The target is a 4Fe-4S ferredoxin from Chlorobaculum.

Target sequence: MNDKNQRRKRRLTVPRAEIAWYPVIDAELCNSCLSCYNYCPKDVFASAKAEEGLRRRPKMEVANPYRCIVLCSACEQECAAGAISFPSPEEFEQFVEYLD

Starting nanobody, numbered sequentially rather than by an antibody scheme: QVQLVESGGGSVQAGGSLRLSCAASGYDDDDYSVAWFRQAPGKGDERVAVIDIRDGTINYADSVKGRFTISQDNAKNTVYLQMNSLKPEDTALYYCASMDDGDYYYPKYNWGQGTQVTVSS

Structure prediction before any mutation:
């Protein structure tokens, strides 16, 4: 197993807005625990506002998808409800160039 | 190696102010974000403020809006949290975290060790 703590320099080969890498939240599974919001320093998530008169908890939303770092999926592990998913990383390696 | 060192914690009476600092070393560009978190006894972690170093985008938790201000000094690679109108419920271990935005490095979370803030009534 290679030492995964080594930092590898990289850059995106196209503008970030052209890369559809971001979390997807299954609203049926989300329990509004805020773990993803509290974990991610990139402000990707927000809580949906509660509608007046509703008894259910507001669901988490992906408010700023393009603030998500390409190929980062760390928030998936923070979601105990299993509500967060990401695209296949293999399809996105073409957008990242490593500058060893 | 990225390292984060917090300072500025202490004890104050309610209504007082403190300024926390988060000194980041090991970054050679501005492609990262810094967030301030707090952990109060018996509660989970709360992200109180975050700043994107490259574009200056800032967000606050509702519990601190209008009282806390996050700012940066890029010449010193330091992020500040100015905490005004402090309340006893602001008592917590405050720590900073940084995350590369991925333009220069593979995404990696870096955590500071924290500085205690205690607000007495």
């Amino acid at each position: 197993m290679n030492d995964k703590n080594q930092r590898r320099k990289r850059r995106l080969t196209v503008p970030r807005a052209e890369i559809a890498w971001y979390p997807v939240i299954d609203a049926e599974l989300c329990n509004s625990c805020l773990s993803c919001y509290n974990y991610c320093p990139k402000d990707v998530f927000a809580s949906a506002k509660a509608e007046e008169g509703l008894r259910r908890r507001p669901k988490m939303e992906v408010a700023n998808p393009y603030r998500c770092i390409v190929l980062c999926s760390a928030c998936e592990q923070e979601c105990a409800a299993g509500a967060i998913s990401f695209p296949s990383p293999e399809e996105f390696e073409q957008f990242v160039e490593y500058l060893d | 190696q990225v390292q984060l060192v917090e300072s500025g914690g202490g004890s104050v009476q309610a209504g007082g102010s403190l300024r926390l600092s988060c000194a980041a070393s090991g970054y050679d560009d501005d492609d990262y974000s810094v967030a301030w978190f707090r952990q109060a006894p018996g509660k989970g972690d709360e992200r109180v403020a975050v700043i994107d170093i490259r574009d200056g985008t800032i967000n606050y938790a509702d519990s601190v809006k209008g009282r806390f201000t996050i700012s940066q000094d890029n010449a010193k690679n330091t992020v500040y949290l100015q905490m005004n109108s402090l309340k006893p419920e602001d008592t917590a271990l405050y720590y900073c975290a940084s995350m590369d935005d991925g333009d220069y490095y593979y995404p990696k979370y870096n955590w500071g060790q924290g500085t205690q803030v205690t607000v007495s009534s």

Every structure and every effect on binding here is a computer prediction, not a measurement.

How does Tyr32Trp + Asp100Val + Tyr109Val compare with the starting nanobody, the initial baseline? It ranks worse and cannot be placed reliably on the target. In CDR3, Asp100 originally forms a salt bridge with target Arg7, and Tyr109 rests against target Tyr39. Valine offers neither charge nor an aromatic ring, so both losses may matter. Tyr32, in CDR1, has no consistent contact to lose.

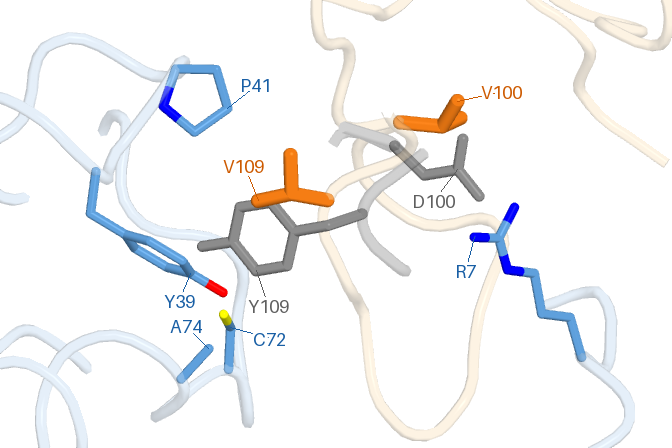
Tyr109Val and Asp100Val near target Arg7, Tyr39 and Pro41, with old side chains gray, new ones orange and target residues blue. In every panel, a dashed line is a polar contact in that particular model; only those that persist from model to model count as bonds in the text.

What does Met99Trp + Tyr109Trp do in CDR3? The modelled interface improves, and this becomes the baseline. The nanobody shifts, and position 99 keeps target Pro41 while trading Cys72 for Tyr39 and Ala74. Trp109 lies against target Tyr39 and Pro41 and hydrogen-bonds to the Tyr39 backbone. Broad rings plausibly suit this patch, though neither change is tested alone.

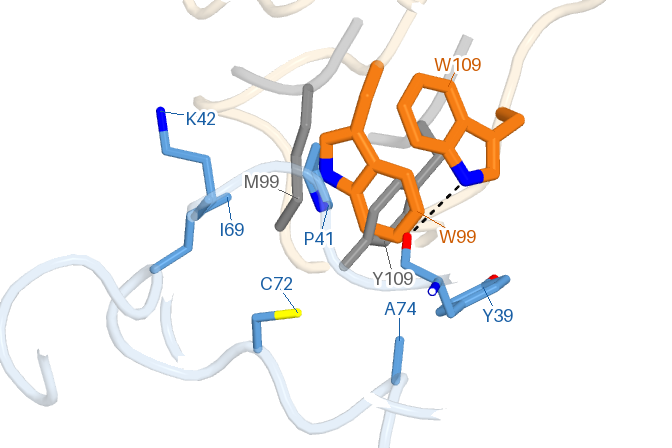
Met99Trp and Tyr109Trp near target Tyr39, Pro41, Cys72 and Ala74.

What follows from Trp99Met + Tyr106Ser? The design ranks better and is carried forward. Met99 still covers target Tyr39 and Pro41, giving up Ala74, while position 106 makes no lasting contact before or after. Elsewhere, binder Ser33 reaches target Pro41 and framework Arg47 meets target Tyr37, although binder Asp28 loses its salt bridges. Tryptophan at 99 appears dispensable.

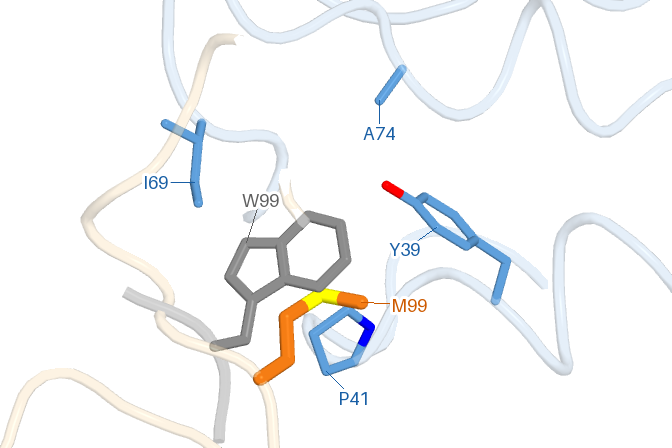
Trp99Met near target Tyr39, Pro41 and Ala74.

How does Met99Trp + Tyr105Arg fare? It is computed to be unfavorable. Trp99 touches the same target residues as methionine, and Arg105 drops the tyrosine's contact with target Asn5. In CDR2, Thr57 and Asn59 lose hydrogen bonds to target Arg67 and Tyr37. The extra bulk may disturb the fit without reaching new partners.

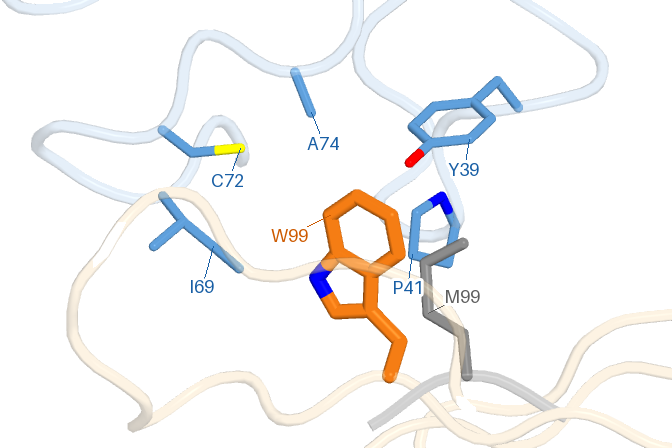
Met99Trp near target Tyr39, Pro41 and Cys72.

What is the effect of Asp55Glu + Pro107Leu? The modelled interface deteriorates. In CDR2, Asp55 pairs with target Arg67, but the longer glutamate does not, suggesting that reach matters as well as charge. Leu107 keeps the backbone hydrogen bond to target Tyr39 and swaps Ala74 for Cys72, but lacks the proline ring that may stiffen CDR3.

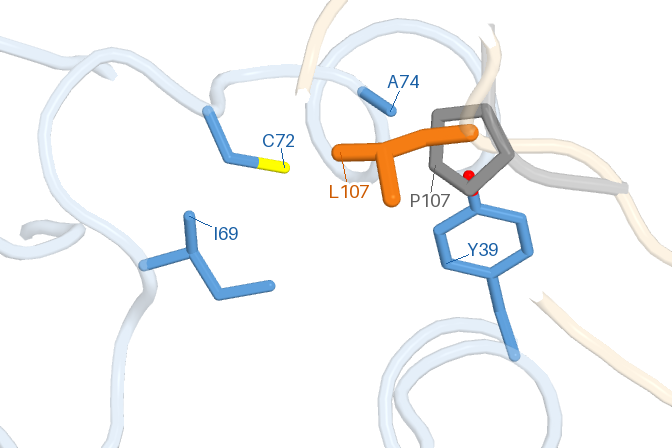
Pro107Leu near target Tyr39, Cys72 and Ala74.

Where does Ser33Leu + Gly102Ala + Asp103Glu rank? Far worse than the baseline, with no dependable binding position. Beforehand, Ser33 in CDR1 sits against target Pro41, the Gly102 backbone hydrogen-bonds to target Arg7, and Asp103 only grazes that arginine. Every replacement is larger, so crowding is possible, perhaps where leucine would meet Pro41.

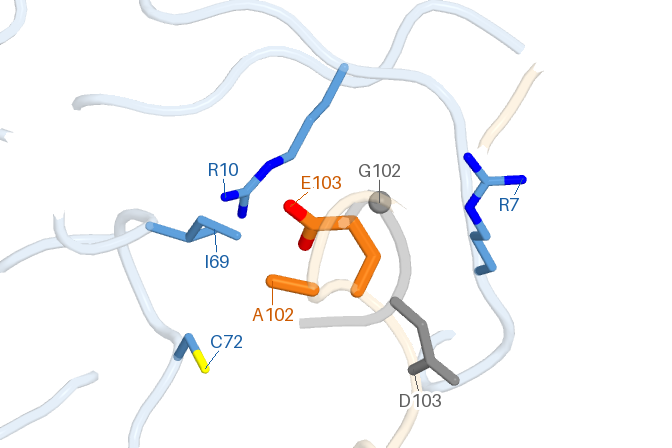
Asp103Glu and Gly102Ala, overlaid on the baseline pose, near target Arg7 and Arg10.

What happens with Asp28Gly + Asp55His? This pair ranks worse. Position 28, in CDR1, has no persistent contact either way. His55 loses the salt bridge to target Arg67, and nearby binder Thr57 lets go of that arginine too. Since both replacements at 55 break the pairing, the short, negative aspartate looks useful.

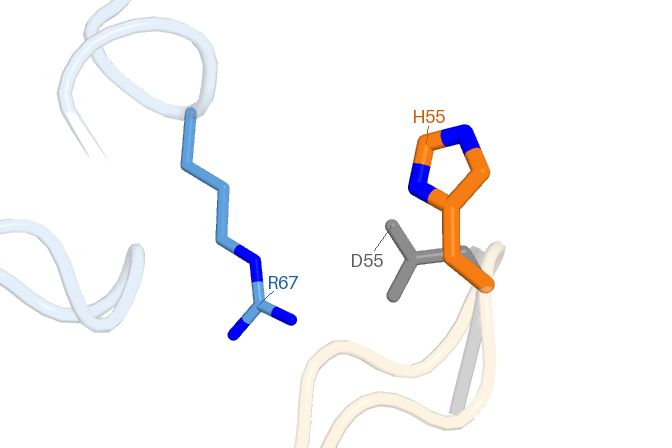
Asp55His near target Arg67.

How does the interface respond to Asp103Lys + Trp109Phe? It deteriorates sharply in the model, leaving the nanobody's placement uncertain. Phenylalanine is smaller and lacks the ring NH that tryptophan can offer the backbone of target Tyr39. Lysine also puts positive charge where Asp103 brushes target Arg7. Either could contribute.

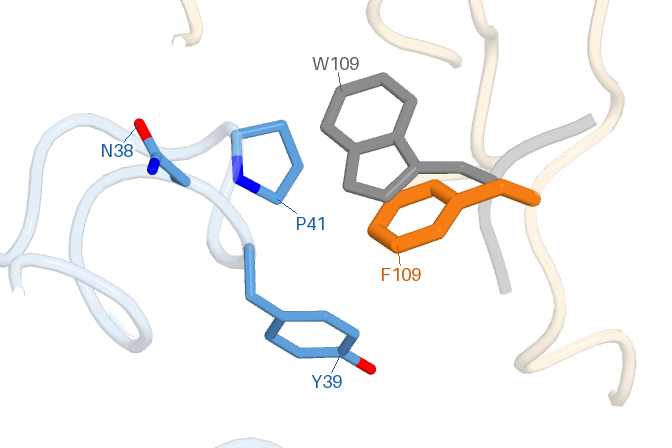
Trp109Phe, overlaid on the baseline pose, near target Asn38, Tyr39 and Pro41.

What does Gly102Glu + Tyr105Arg + Ser106Tyr bring? The combination is computed to be favorable and becomes the baseline. Glu102 replaces a backbone hydrogen bond to target Arg7 with a salt bridge to target Lys42, and position 105 moves from target Asn5 to Arg7. Where serine made no stable contact, Tyr106 lies against target Tyr39, Ala74 and Gln77 and hydrogen-bonds to Glu78.

Credit cannot be divided, but context evidently matters: Tyr106 was idle before its removal, and Arg105 previously appeared in a design that ranked worse.

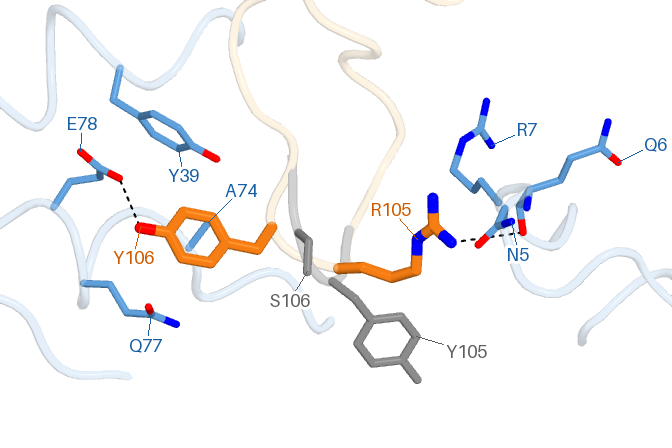
Tyr105Arg and Ser106Tyr near target Arg7, Tyr39, Ala74, Gln77 and Glu78.

What comes of Ser33Gly + Pro107Glu? The design ranks far worse, and no trustworthy complex emerges. Glycine removes the side chain touching target Pro41. Glutamate replaces a rigid proline, whose backbone bonds to target Tyr39, and may bring negative charge near target Glu78. Loosened loops and repulsion are both possible causes.

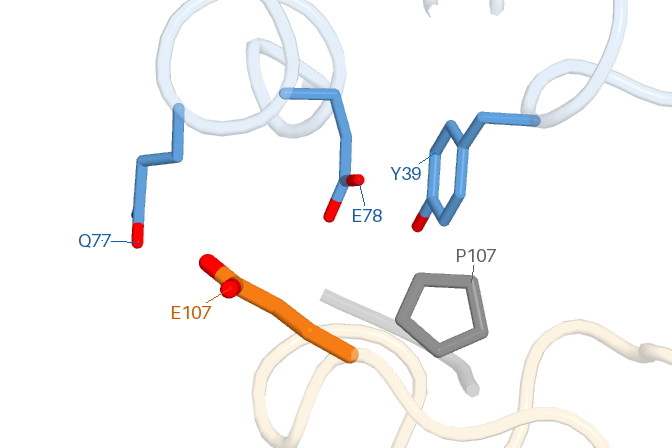
Pro107Glu, overlaid on the baseline pose, near target Tyr39, Gln77 and Glu78.

How does Thr57Ala + Tyr104Ile compare? The ranking is essentially unchanged, so the baseline stays. Ala57 retains only a trace of threonine's contact with target Arg67. In CDR3, Ile104 keeps target Arg10 and Cys72 and exchanges Tyr98 for Leu71. Both changes may be neutral, or a gain may offset a loss.

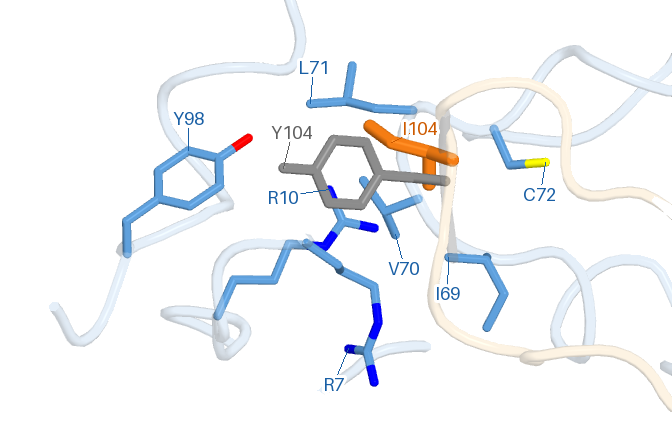
Tyr104Ile near target Arg10, Leu71, Cys72 and Tyr98.

What is the result of Val50Leu + Arg54Gly + Tyr104Ile? The modelled interface improves, and all three changes are kept. In CDR2, the longer Leu50 extends from target Pro41 to Asp43. Ile104 leaves target Tyr98 and nestles among Arg10, Ile69, Leu71 and Cys72, a largely nonpolar patch that should suit it. Binder Ser33 gains a hydrogen bond to the target Pro41 backbone. Gly54, like the arginine, makes no regular contact, though removing positive charge may help against this basic surface.

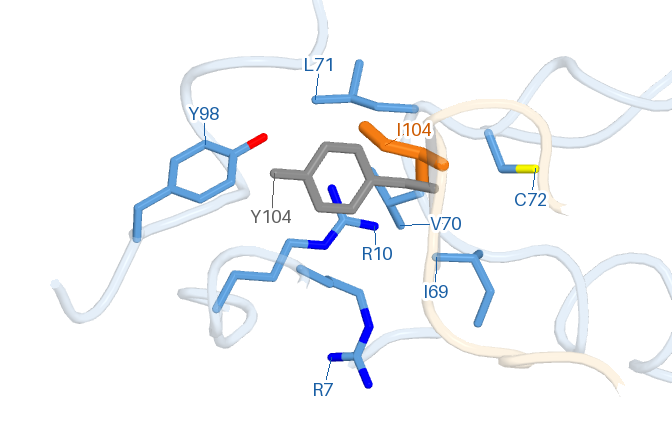
Tyr104Ile near target Arg10, Ile69, Leu71 and Cys72.

Where does Glu102Leu + Arg105Tyr leave the design? It ranks worse. Leu102 touches target Arg7 and Lys9 but cannot keep the salt bridge to Lys42, and Tyr105 loses the arginine's contact with Arg7. Binder Asp31 and Asp103 also release Arg7, although Asp29 picks it up. Nonpolar contact seems a poor substitute for charge pairing here.

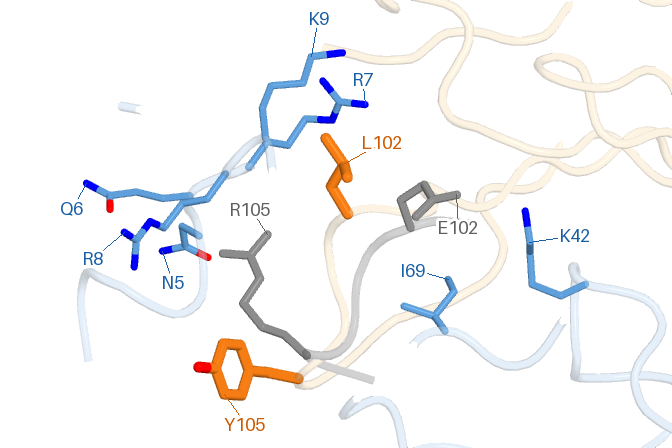
Glu102Leu and Arg105Tyr near target Arg7, Lys9 and Lys42.

What does Met99Phe + Asp103Ser do? It is computed to be strongly unfavorable. Phe99 meets target Tyr39 and Pro41 as methionine does, but Ser103 leaves target Arg7 and only skims Gln6. The nanobody shifts, separating binder Ser33 from Pro41 and binder Asp31 from Arg7. The stiffer ring or the missing charge could be responsible.

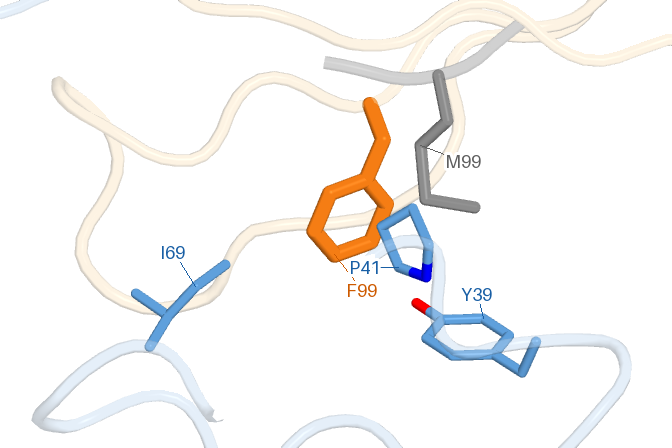
Met99Phe near target Tyr39, Pro41 and Ile69.

How does Asn59Ile + Asp100Leu + Asp101Ser perform? The modelled interface deteriorates markedly. Ile59 stays beside target Tyr37 and Asp43 but cannot make asparagine's hydrogen bond to Tyr37. Leu100 touches target Arg7 without a salt bridge, and Ser101 loses both Pro41 and the salt bridge to Lys42. The nanobody shifts too, plausibly because these polar anchors are gone.

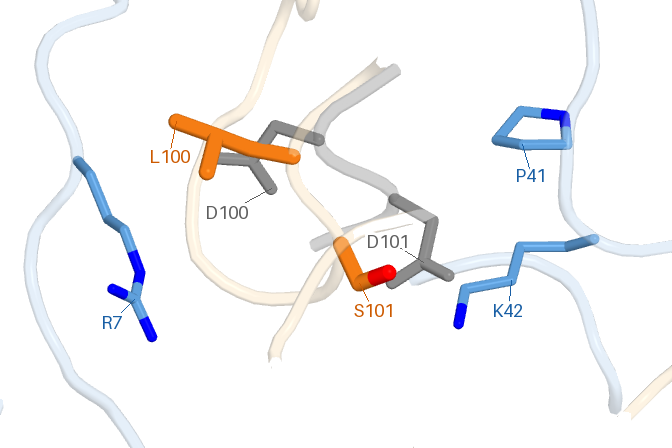
Asp101Ser and Asp100Leu near target Arg7, Pro41 and Lys42.

What is the outcome of Ser33Thr + Asn59Arg + Pro107Ser? It ranks far worse. Arg59 gains a salt bridge to target Asp43 but forfeits the hydrogen bond to Tyr37. Thr33 touches target Pro41 without serine's backbone-directed hydrogen bond, while Ser107 preserves the bond to target Tyr39. Binder Asp31 and Glu102 lose target Arg7. The new charge pair apparently cannot offset these losses.

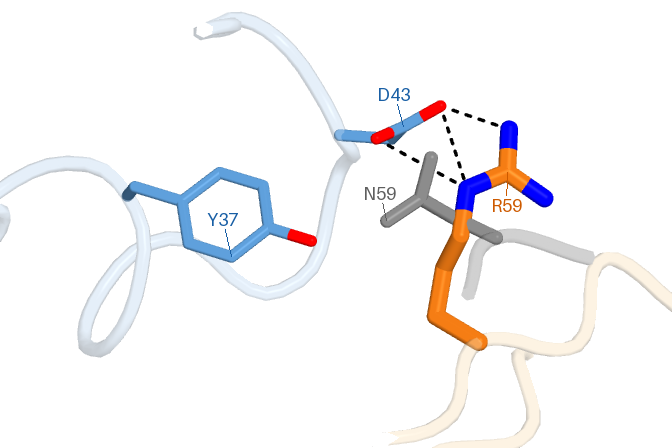
Asn59Arg near target Tyr37 and Asp43.

The best design carries Val50Leu + Arg54Gly + Gly102Glu + Tyr104Ile + Tyr105Arg + Tyr109Trp. It ranks far better than the start, and its interface is predicted with confidence.

Final sequence: QVQLVESGGGSVQAGGSLRLSCAASGYDDDDYSVAWFRQAPGKGDERVALIDIGDGTINYADSVKGRFTISQDNAKNTVYLQMNSLKPEDTALYYCASMDDEDIRYPKWNWGQGTQVTVSS

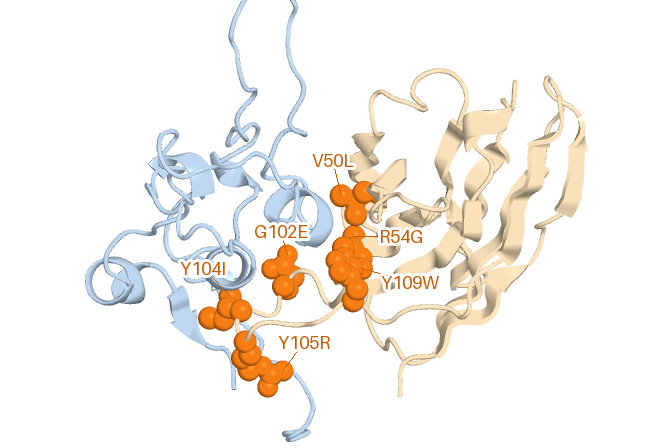
The final complex, with the target pale blue, the binder pale orange and side chains that differ from the start as orange spheres.

Since changes always come in groups, each position's role is an inference. The predictions favor covering target Tyr39 and Pro41 with binder Trp109, flexible Met99, small Ser33 and Leu50. Binder Tyr106 adds a ring and a hydrogen bond toward target Glu78, Ile104 fits the nonpolar patch around target Leu71, and Arg47 and Asn59 supply hydrogen bonds around target Tyr37.

They also favor acidic binder side chains facing the target's positive ones: Asp31 and Asp100 for Arg7, Asp29 and Asp31 for Lys9, Asp101 and Glu102 for Lys42, and Asp52 and Asp55 for Arg67. They argue against neutralizing the acids at 100 to 102, shrinking Trp109, or replacing Ser33, Asp55, Asn59, Asp103 or Pro107.